Q: The target is a DUF192 domain-containing protein from Acetoanaerobium, and the binder is a nanobody. Residues are numbered sequentially along each chain, not by an antibody scheme.
Target sequence: MKLQNSKGKIIIDDLEIYDTFLKRLKGLMFKNEIPNSYAVLITPCSSIHTFFMKFEIGVIYLDKDNTVVKFTSSMKPFRLGPFVKQASKVIEYDSKKTTIELKKGDKLYLI
Starting nanobody: EVQLVESGGGLVQAGGSLRLSCVASGISLEFSLNAWYRQPPGNERDWVATIIKKNTSSADSVKGRFTVSRDNAKNTLYLQMNSLEPEDTATYYCWDNQAQIWGQGTLVTVSS

The two are predicted to dock like this:
Amino acid sequence: MKLQNSKGKIIIDDLEIYDTFLKRLKGLMFKNEIPNSYAVLITPCSSIHTFFMKFEIGVIYLDKDNTVVKFTSSMKPFRLGPFVKQASKVIEYDSKKTTIELKKGDKLYLI
Amino acid sequence: EVQLVESGGGLVQAGGSLRLSCVASGISLEFSLNAWYRQPPGNERDWVATIIKKNTSSADSVKGRFTVSRDNAKNTLYLQMNSLEPEDTATYYCWDNQAQIWGQGTLVTVSS
Repeated sequence: MKLQNSKGKIIIDDLEIYDTFLKRLKGLMFKNEIPNSYAVLITPCSSIHTFFMKFEIGVIYLDKDNTVVKFTSSMKPFRLGPFVKQASKVIEYDSKKTTIELKKGDKLYLI
Repeated sequence: EVQLVESGGGLVQAGGSLRLSCVASGISLEFSLNAWYRQPPGNERDWVATIIKKNTSSADSVKGRFTVSRDNAKNTLYLQMNSLEPEDTATYYCWDNQAQIWGQGTLVTVSS
């Protein structure tokens, strides 16, 4: 799948859905790297951590309508993220390989 | 219903050892990610160590001295603290990712 902003720009070319217990639990832990323009969408999800991560990630928190409710442009490994009450999904990507600019209220599309 | 209860803190001389316990109820720790944090007096909570399955990692400041472990049969998380230093003085908290909860903490005081 791809991630598109409201202006029609593809901001992630390869979006993988993590919706099973084991995929949601593991996330991107222990991976040495992920490609440019690749992300995982974790659902359901309202909080994240970066324990056992090997790279910095950007984190996009989405509500059920895919509206951005929080955006963290870079998060270091071995950190706790906040609990985001309105979030039902979280997108994680490599913040050094992919540059994304978003703000609260932006609408995103999965295509 | 879900609780984490830390114990084992106390006063210890520098160079000594303590073992902290965190007993979980209302949730099984076996497939959870668990962490120990500490809060020195007047400071923020700092990460100490984390465990998931048989994978562990710890902060550089405690590496080689502190060991996190878990006994799934007792539903208990442990922190073995060796070669304690005055800088290790803090309230120690356990955390569970699945329930998103903290324990109430156990105070460790290391005297010089």
How does the starting design sit?

A: No assay stands behind any of this: structures and binding effects alike are model predictions. The modelled nanobody covers a greasy, aromatic patch on the target. From CDR1, L33 lies against the target's H49, F51 and F52. From CDR2, T50 meets F51 and F52, I52 meets L25 and F52, N55 meets F30 and F52, and S57 meets F52 and F78. Framework Y37 and W47 also reach F51, with Y37 touching L80 and W47 touching F78. W95 in CDR3 and framework W102 rest on L80, while Q100 in CDR3 hydrogen-bonds to S47.

Q: Take that as the parent. What do F31Y in CDR1 and S57V in CDR2 do together?

A: The pair is predicted to impair binding severely, so the parent stays. F31 only grazes the target's L25, whereas S57 sits against F52 and F78. The mutant has no reliable modelled pose, so its new contacts can't be read. V57 is bulkier and may fit poorly, but the pair doesn't show which edit does the harm.

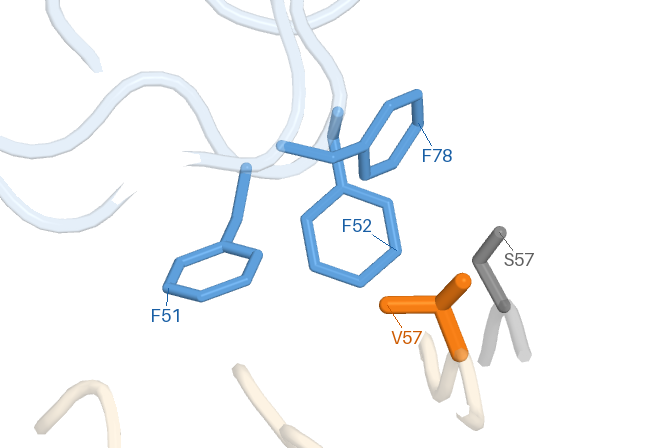
S57V beside the target's F51, F52 and F78, with the old side chain gray, the new one orange and the target blue. Each close-up shows one of several predicted models, with close polar atoms joined by dashes; the description keeps to bonds found in a majority of the models.

Q: Now I52Y and N55H, both in CDR2?

A: This mutant is favored by the calculation and becomes the parent. I52 touches the target's L25 and F52; Y52 keeps both and adds M29 and F30. H55 holds the same F30 and F52 contacts as N55, and the unedited L33 gains M29. A larger aromatic ring plausibly suits this greasy patch, though the edits aren't separated.

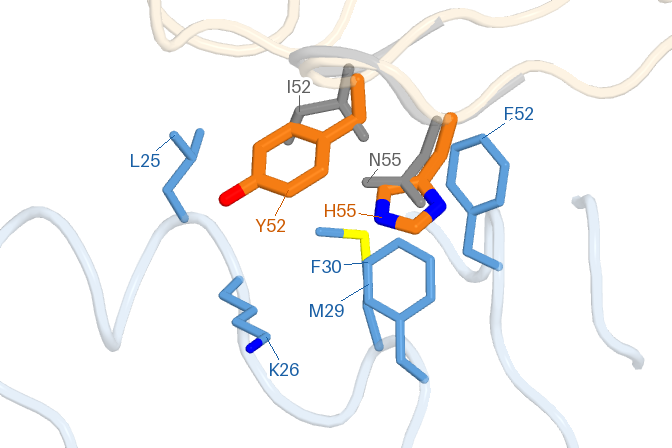
I52Y and N55H near the target's L25, K26, M29, F30 and F52.

Q: On that parent, what about W95V in CDR3?

A: Binding is predicted to suffer badly, and the parent is kept. W95 lies on the target's L80; V95 leaves the model without a dependable pose. This is a single edit, so the loss belongs to it. The likely reason is size: valine offers far less surface than tryptophan.

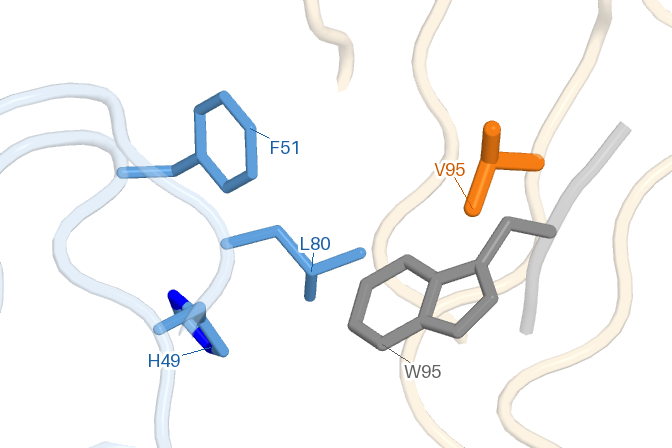
W95V near the target's H49, F51 and L80.

Q: And N97S, also in CDR3?

A: The edit is predicted to improve binding, and S97 is carried forward. Residue 97 makes only light contact with the target's L25 and H49, before and after. The visible change is nearby, where the Q100 side chain now hydrogen-bonds to the backbone of the target's S47. That may contribute, but the contacts of residue 97 itself don't explain the gain.

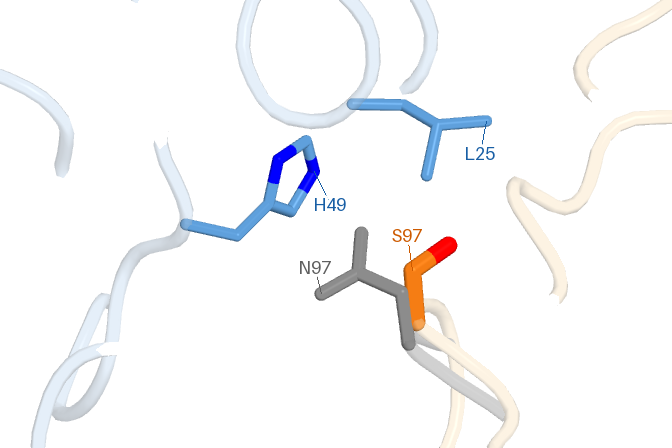
N97S near the target's L25 and H49.

Q: Next come four edits at once: Y52I and H55V in CDR2, W95Y and Q98S in CDR3.

A: The calculation strongly disfavors the set, and the parent is unchanged. Y52 covers the target's M29, F30 and F52, H55 covers F30 and F52, W95 covers H49 and L80, and Q98 covers F21 and L25. None of these contacts can be confirmed in the mutant, whose placement is unreliable. Three of the edits shrink side chains that touch the target, and W95Y also trims a large aromatic one, so lost surface is a fair guess; no single edit can be blamed.

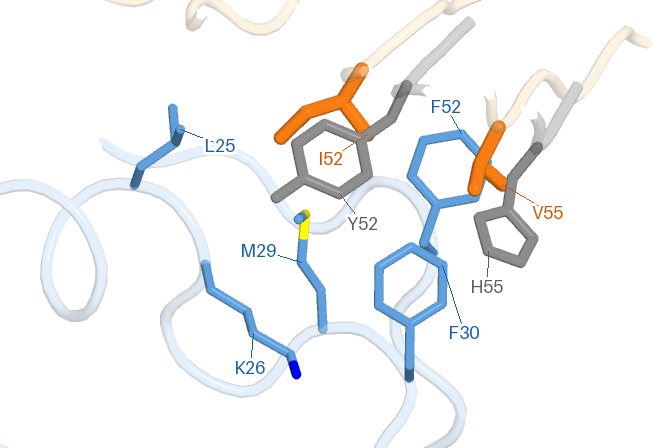
Y52I and H55V near the target's L25, K26, M29, F30 and F52.

Q: What of T50S and T56K in CDR2?

A: Together they are predicted to impair binding greatly, so neither is kept. T50 rests on the target's F51 and F52, while T56 just brushes F52. The model can't place the mutant with confidence. A charged lysine beside aromatic residues is a plausible problem, but T50S may matter too.

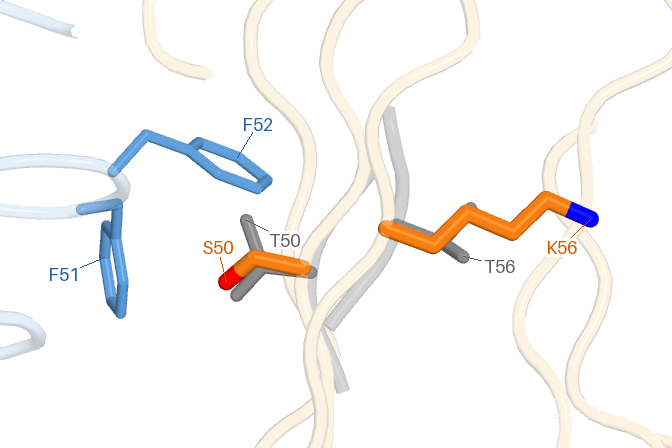
T50S and T56K near the target's F51 and F52.

Q: Then T56A and S57A in CDR2, with Q98V and Q100N in CDR3?

A: This mutant is predicted to bind better and becomes the parent. A56 still brushes the target's F52, and A57 keeps F52 and F78. V98 holds F21 but gives up L25. N100 loses the side-chain hydrogen bond that Q100 made to the S47 backbone, touching S47 and F83 only lightly. Elsewhere, Y52 gains L25 and W95 gains F51. Less polar side chains may suit the greasy surface, but the four edits can't be ranked.

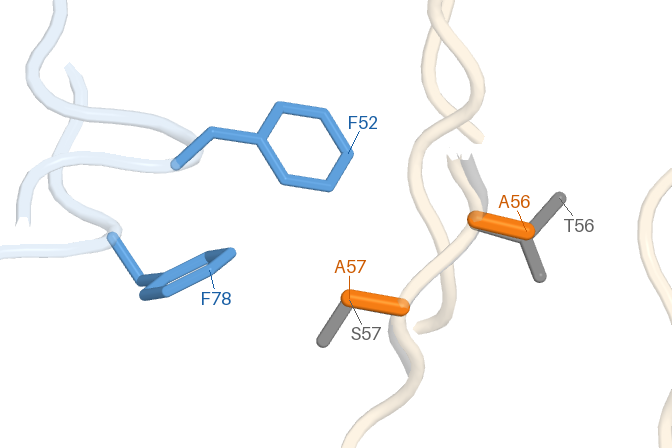
S57A and T56A near the target's F52 and F78.

Q: From there, F31Y in CDR1 with A56T in CDR2?

A: Predicted binding is about the same, and the parent is retained. Y31 grazes the target's L25 as F31 does, and T56 grazes F52 as A56 does. Both positions sit at the margin of the contact, which fits the small effect.

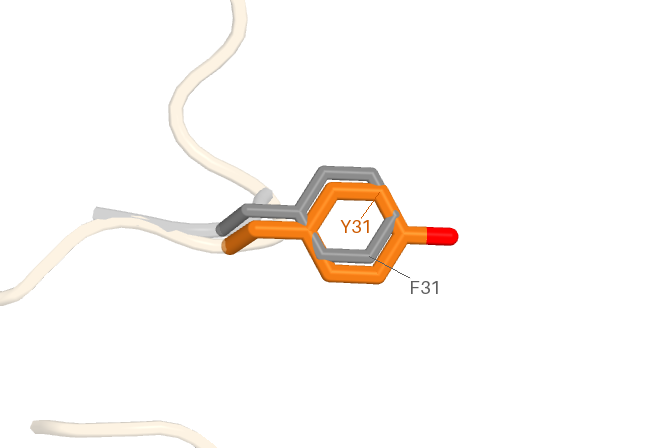
F31Y in CDR1, with no target residue close enough to be drawn.

Q: L33Q in CDR1 and A57V in CDR2?

A: The pair is predicted to impair binding heavily, and the parent remains. L33 normally sits among the target's M29, H49, F51 and F52, and A57 against F52 and F78. In the mutant the nanobody lands elsewhere: Q33 meets K2 and I10, and V57 meets Y109 and I111. Polar glutamine is a poor match for the original greasy site, a likely but unisolated cause.

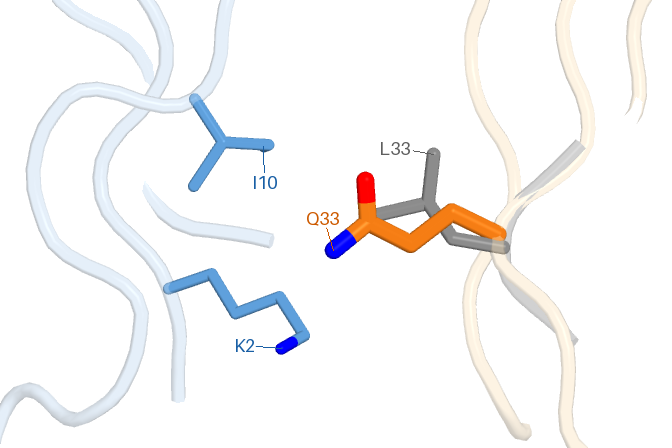
L33Q near the target's K2 and I10, with the old binder laid onto the new pose.

Q: S97I and V98N, side by side in CDR3?

A: They are strongly disfavored by the calculation, so S97 and V98 stay. I97 actually presses more firmly on the target's L25 and H49 than S97 does, and N98 keeps F21. Yet the neighboring W95 loses H49 and F51. Bulk at 97 may disturb that tryptophan, though polar N98 could share the blame.

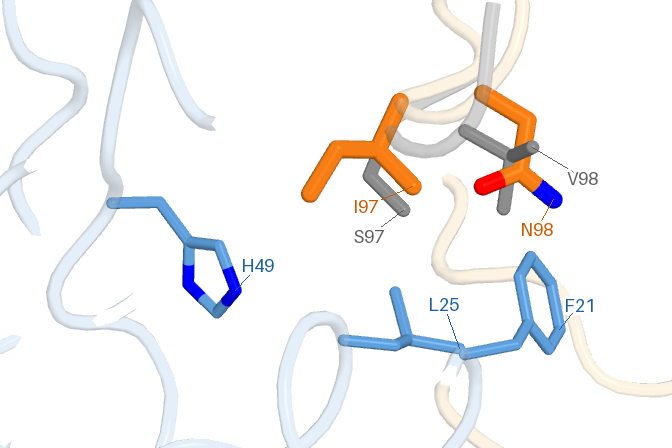
S97I and V98N near the target's F21, L25 and H49.

Q: T50W and A56F, back in CDR2?

A: A large predicted loss, and the parent holds. T50 touches the target's F51 and F52, and A56 only skims F52. With two big aromatic side chains instead, no trustworthy pose emerges. Crowding is the natural inference, without saying at which position.

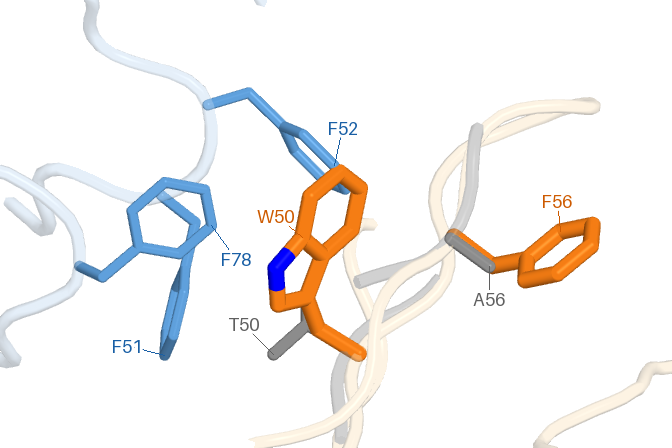
T50W and A56F near the target's F51, F52 and F78, with the mutant laid onto the earlier design's pose.

Q: T50D and Y52G, again in CDR2?

A: Binding is predicted to be much weaker, and neither edit is kept. T50 contacts the target's F51 and F52; Y52 spans L25, M29, F30 and F52. The mutant's pose is too uncertain to read. D50 brings charge to a greasy site and G52 removes a whole side chain, so either could be costly.

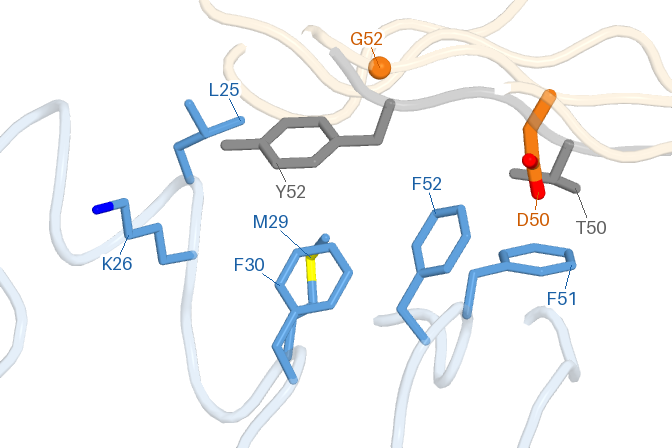
Y52G and T50D near the target's L25, K26, M29, F30, F51 and F52.

Q: L33M in CDR1 and Y52L in CDR2?

A: The model rates this mutant far below the parent, which is unchanged. L33 sits against the target's M29, H49, F51 and F52, and Y52 against L25, M29, F30 and F52. Both replacements are greasy, yet the placement is no longer dependable. Losing the aromatic ring at 52 may be the reason, but L33M is not cleared.

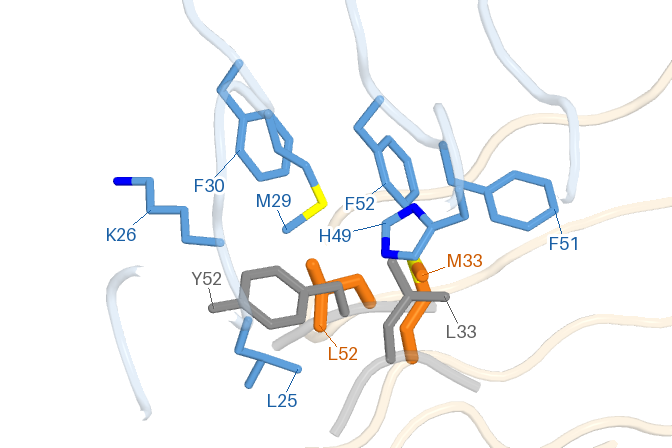
L33M and Y52L near the target's L25, K26, M29, F30, H49, F51 and F52.

Q: F31L and L33V, both in CDR1?

A: The pair is predicted to improve binding, and it enters the parent. L31 lightly touches the target's F21 as well as L25. V33 keeps M29, H49 and F51 but gives up F52. Nearby, A35 gains F51, while A57 loses F52 and keeps F78. Smaller V33 may let A35 approach F51, though the gain can't be assigned to one edit.

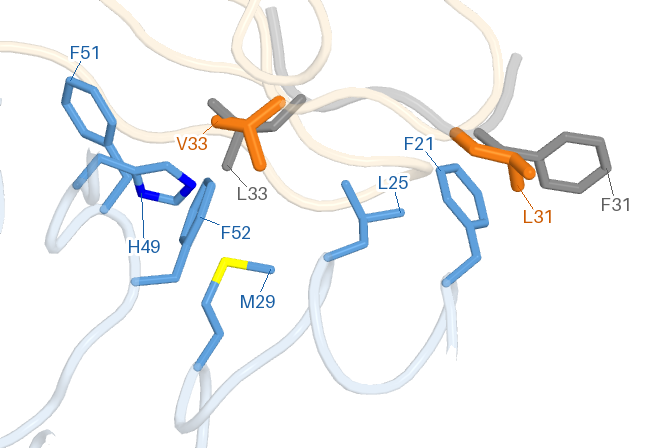
L33V and F31L near the target's F21, L25, M29, H49, F51 and F52.

Q: Y52W in CDR2, alone?

A: The calculation sees no real difference, so Y52 stays. Y52 touches the target's M29, F30 and F52; W52 keeps these and adds L25 and K26. The extra contacts bring no predicted benefit, but a second large aromatic side chain is evidently tolerated here.

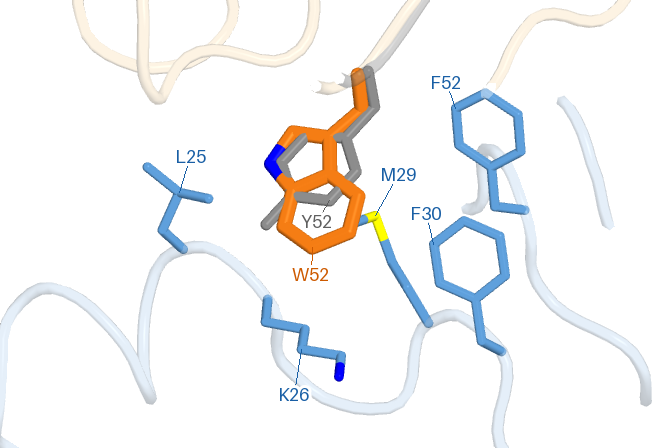
Y52W near the target's L25, K26, M29, F30 and F52.

Q: A57I in CDR2, also alone?

A: This edit is predicted to impair binding, and A57 is kept. A57 touches the target's F78; I57 touches F78 and F52. More contact accompanies a poorer result, so the contact list doesn't explain it. Isoleucine's bulk may simply fit badly.

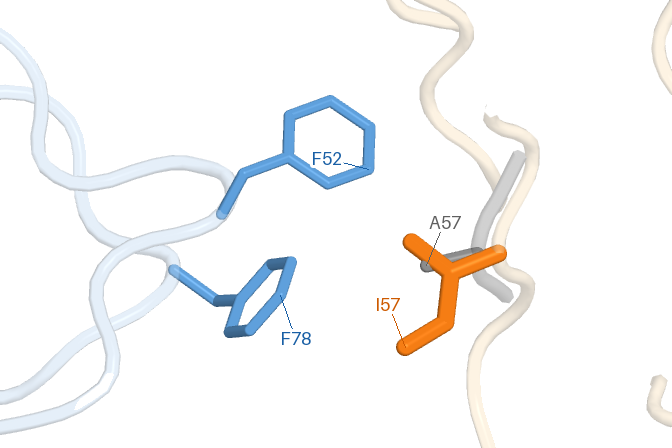
A57I near the target's F52 and F78.

Q: V33I in CDR1 with A57F in CDR2?

A: Predicted binding drops sharply, and the parent is untouched. I33 keeps the target's M29, H49 and F51 and adds L25, while F57 stays on F78 as A57 does. However, A35 loses F51. Added bulk at either position may be responsible.

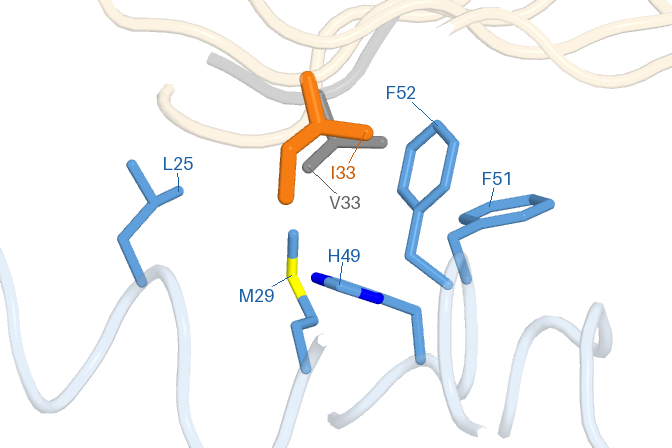
V33I near the target's L25, M29, H49, F51 and F52.

Q: V33I once more, now with Y52L in CDR2?

A: Again the calculation strongly disfavors the mutant, and the parent stands. I33 retains the target's M29, H49 and F51, and L52 retains M29, F30 and F52. The losses are next door: A35 leaves F51 and Y37 leaves L80. Leucine also lacks tyrosine's aromatic ring, but the two effects aren't separated.

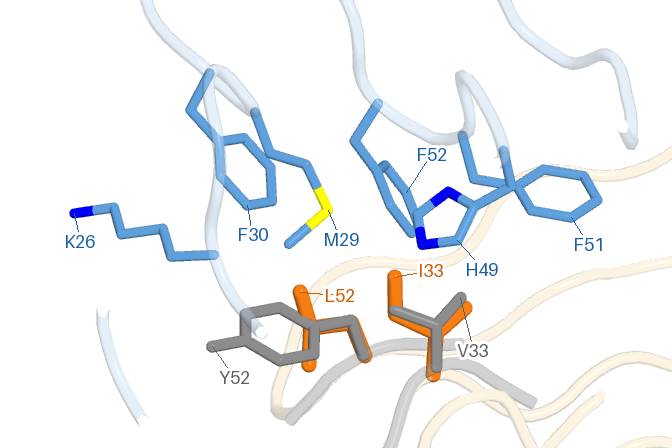
Y52L and V33I near the target's K26, M29, F30, H49, F51 and F52.

Q: And L31Y in CDR1, K54D and A56T in CDR2, and S97N in CDR3?

A: Together they are predicted to impair binding, so none is adopted. Y31 still grazes the target's F21 and L25, T56 still grazes F52, and N97 still grazes L25 and H49. Residue 54 has no steady contact with either side chain. The contacts therefore give no reason for the loss.

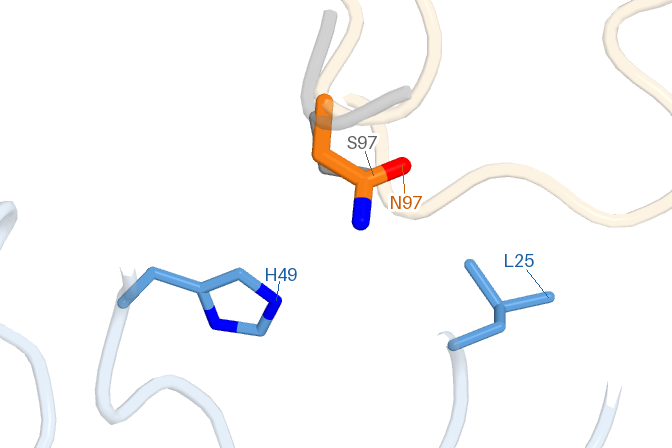
S97N near the target's L25 and H49.

Q: That was the last edit. Which design stands best?

A: It is the mutant that brought in F31L and L33V, on top of the earlier accepted edits. It is predicted to bind far better than the starting design, with a confident modelled interface. N100 is now seen hydrogen-bonding to the target's S47.
Best design: EVQLVESGGGLVQAGGSLRLSCVASGISLELSVNAWYRQPPGNERDWVATIYKKHAASADSVKGRFTVSRDNAKNTLYLQMNSLEPEDTATYYCWDSVANIWGQGTLVTVSS

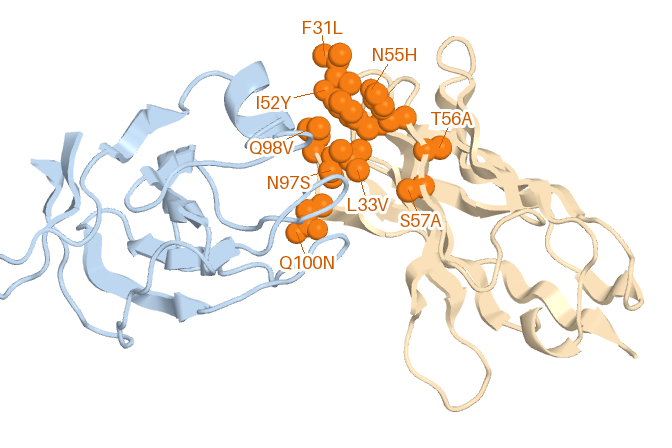
The whole final complex, with the target pale blue, the binder pale orange and the side chains that differ from the start as orange spheres.

Q: What does this target want from a binder?

A: The predictions favor a greasy, well-fitted surface over the target's M29, F30, F51, F52, F78 and L80. At 52, use a large aromatic side chain: tyrosine and tryptophan score alike, while isoleucine, leucine and glycine appear only in losing combinations once tyrosine is in place. At 95, keep tryptophan over H49, F51 and L80; valine alone is very costly, and tyrosine was tried only within a losing set.

Keep 57 small. Alanine sits in the best design, isoleucine alone is worse, and valine and phenylalanine occur only in losing pairs. At 33, valine is the best supported choice; glutamine, methionine and isoleucine all fared badly, but always with a partner edit. Threonine at 50 is worth keeping against F51 and F52, since serine, tryptophan and aspartate each came in losing pairs. Histidine at 55, over F30 and F52, has similar but unisolated support.

Serine at 97 is favored over asparagine by a single edit, and bulky isoleucine there was part of a losing pair. Position 98 does well with valine against F21, and 100 with asparagine near S47, though both arrived in a group. Positions 31 and 56 touch lightly and tolerate some change, but lysine or phenylalanine at 56 came with large losses. Above all, avoid charge or excess bulk in the tight central contacts, and don't count contacts as proof: several mutants keep or add them and are still predicted to bind less well.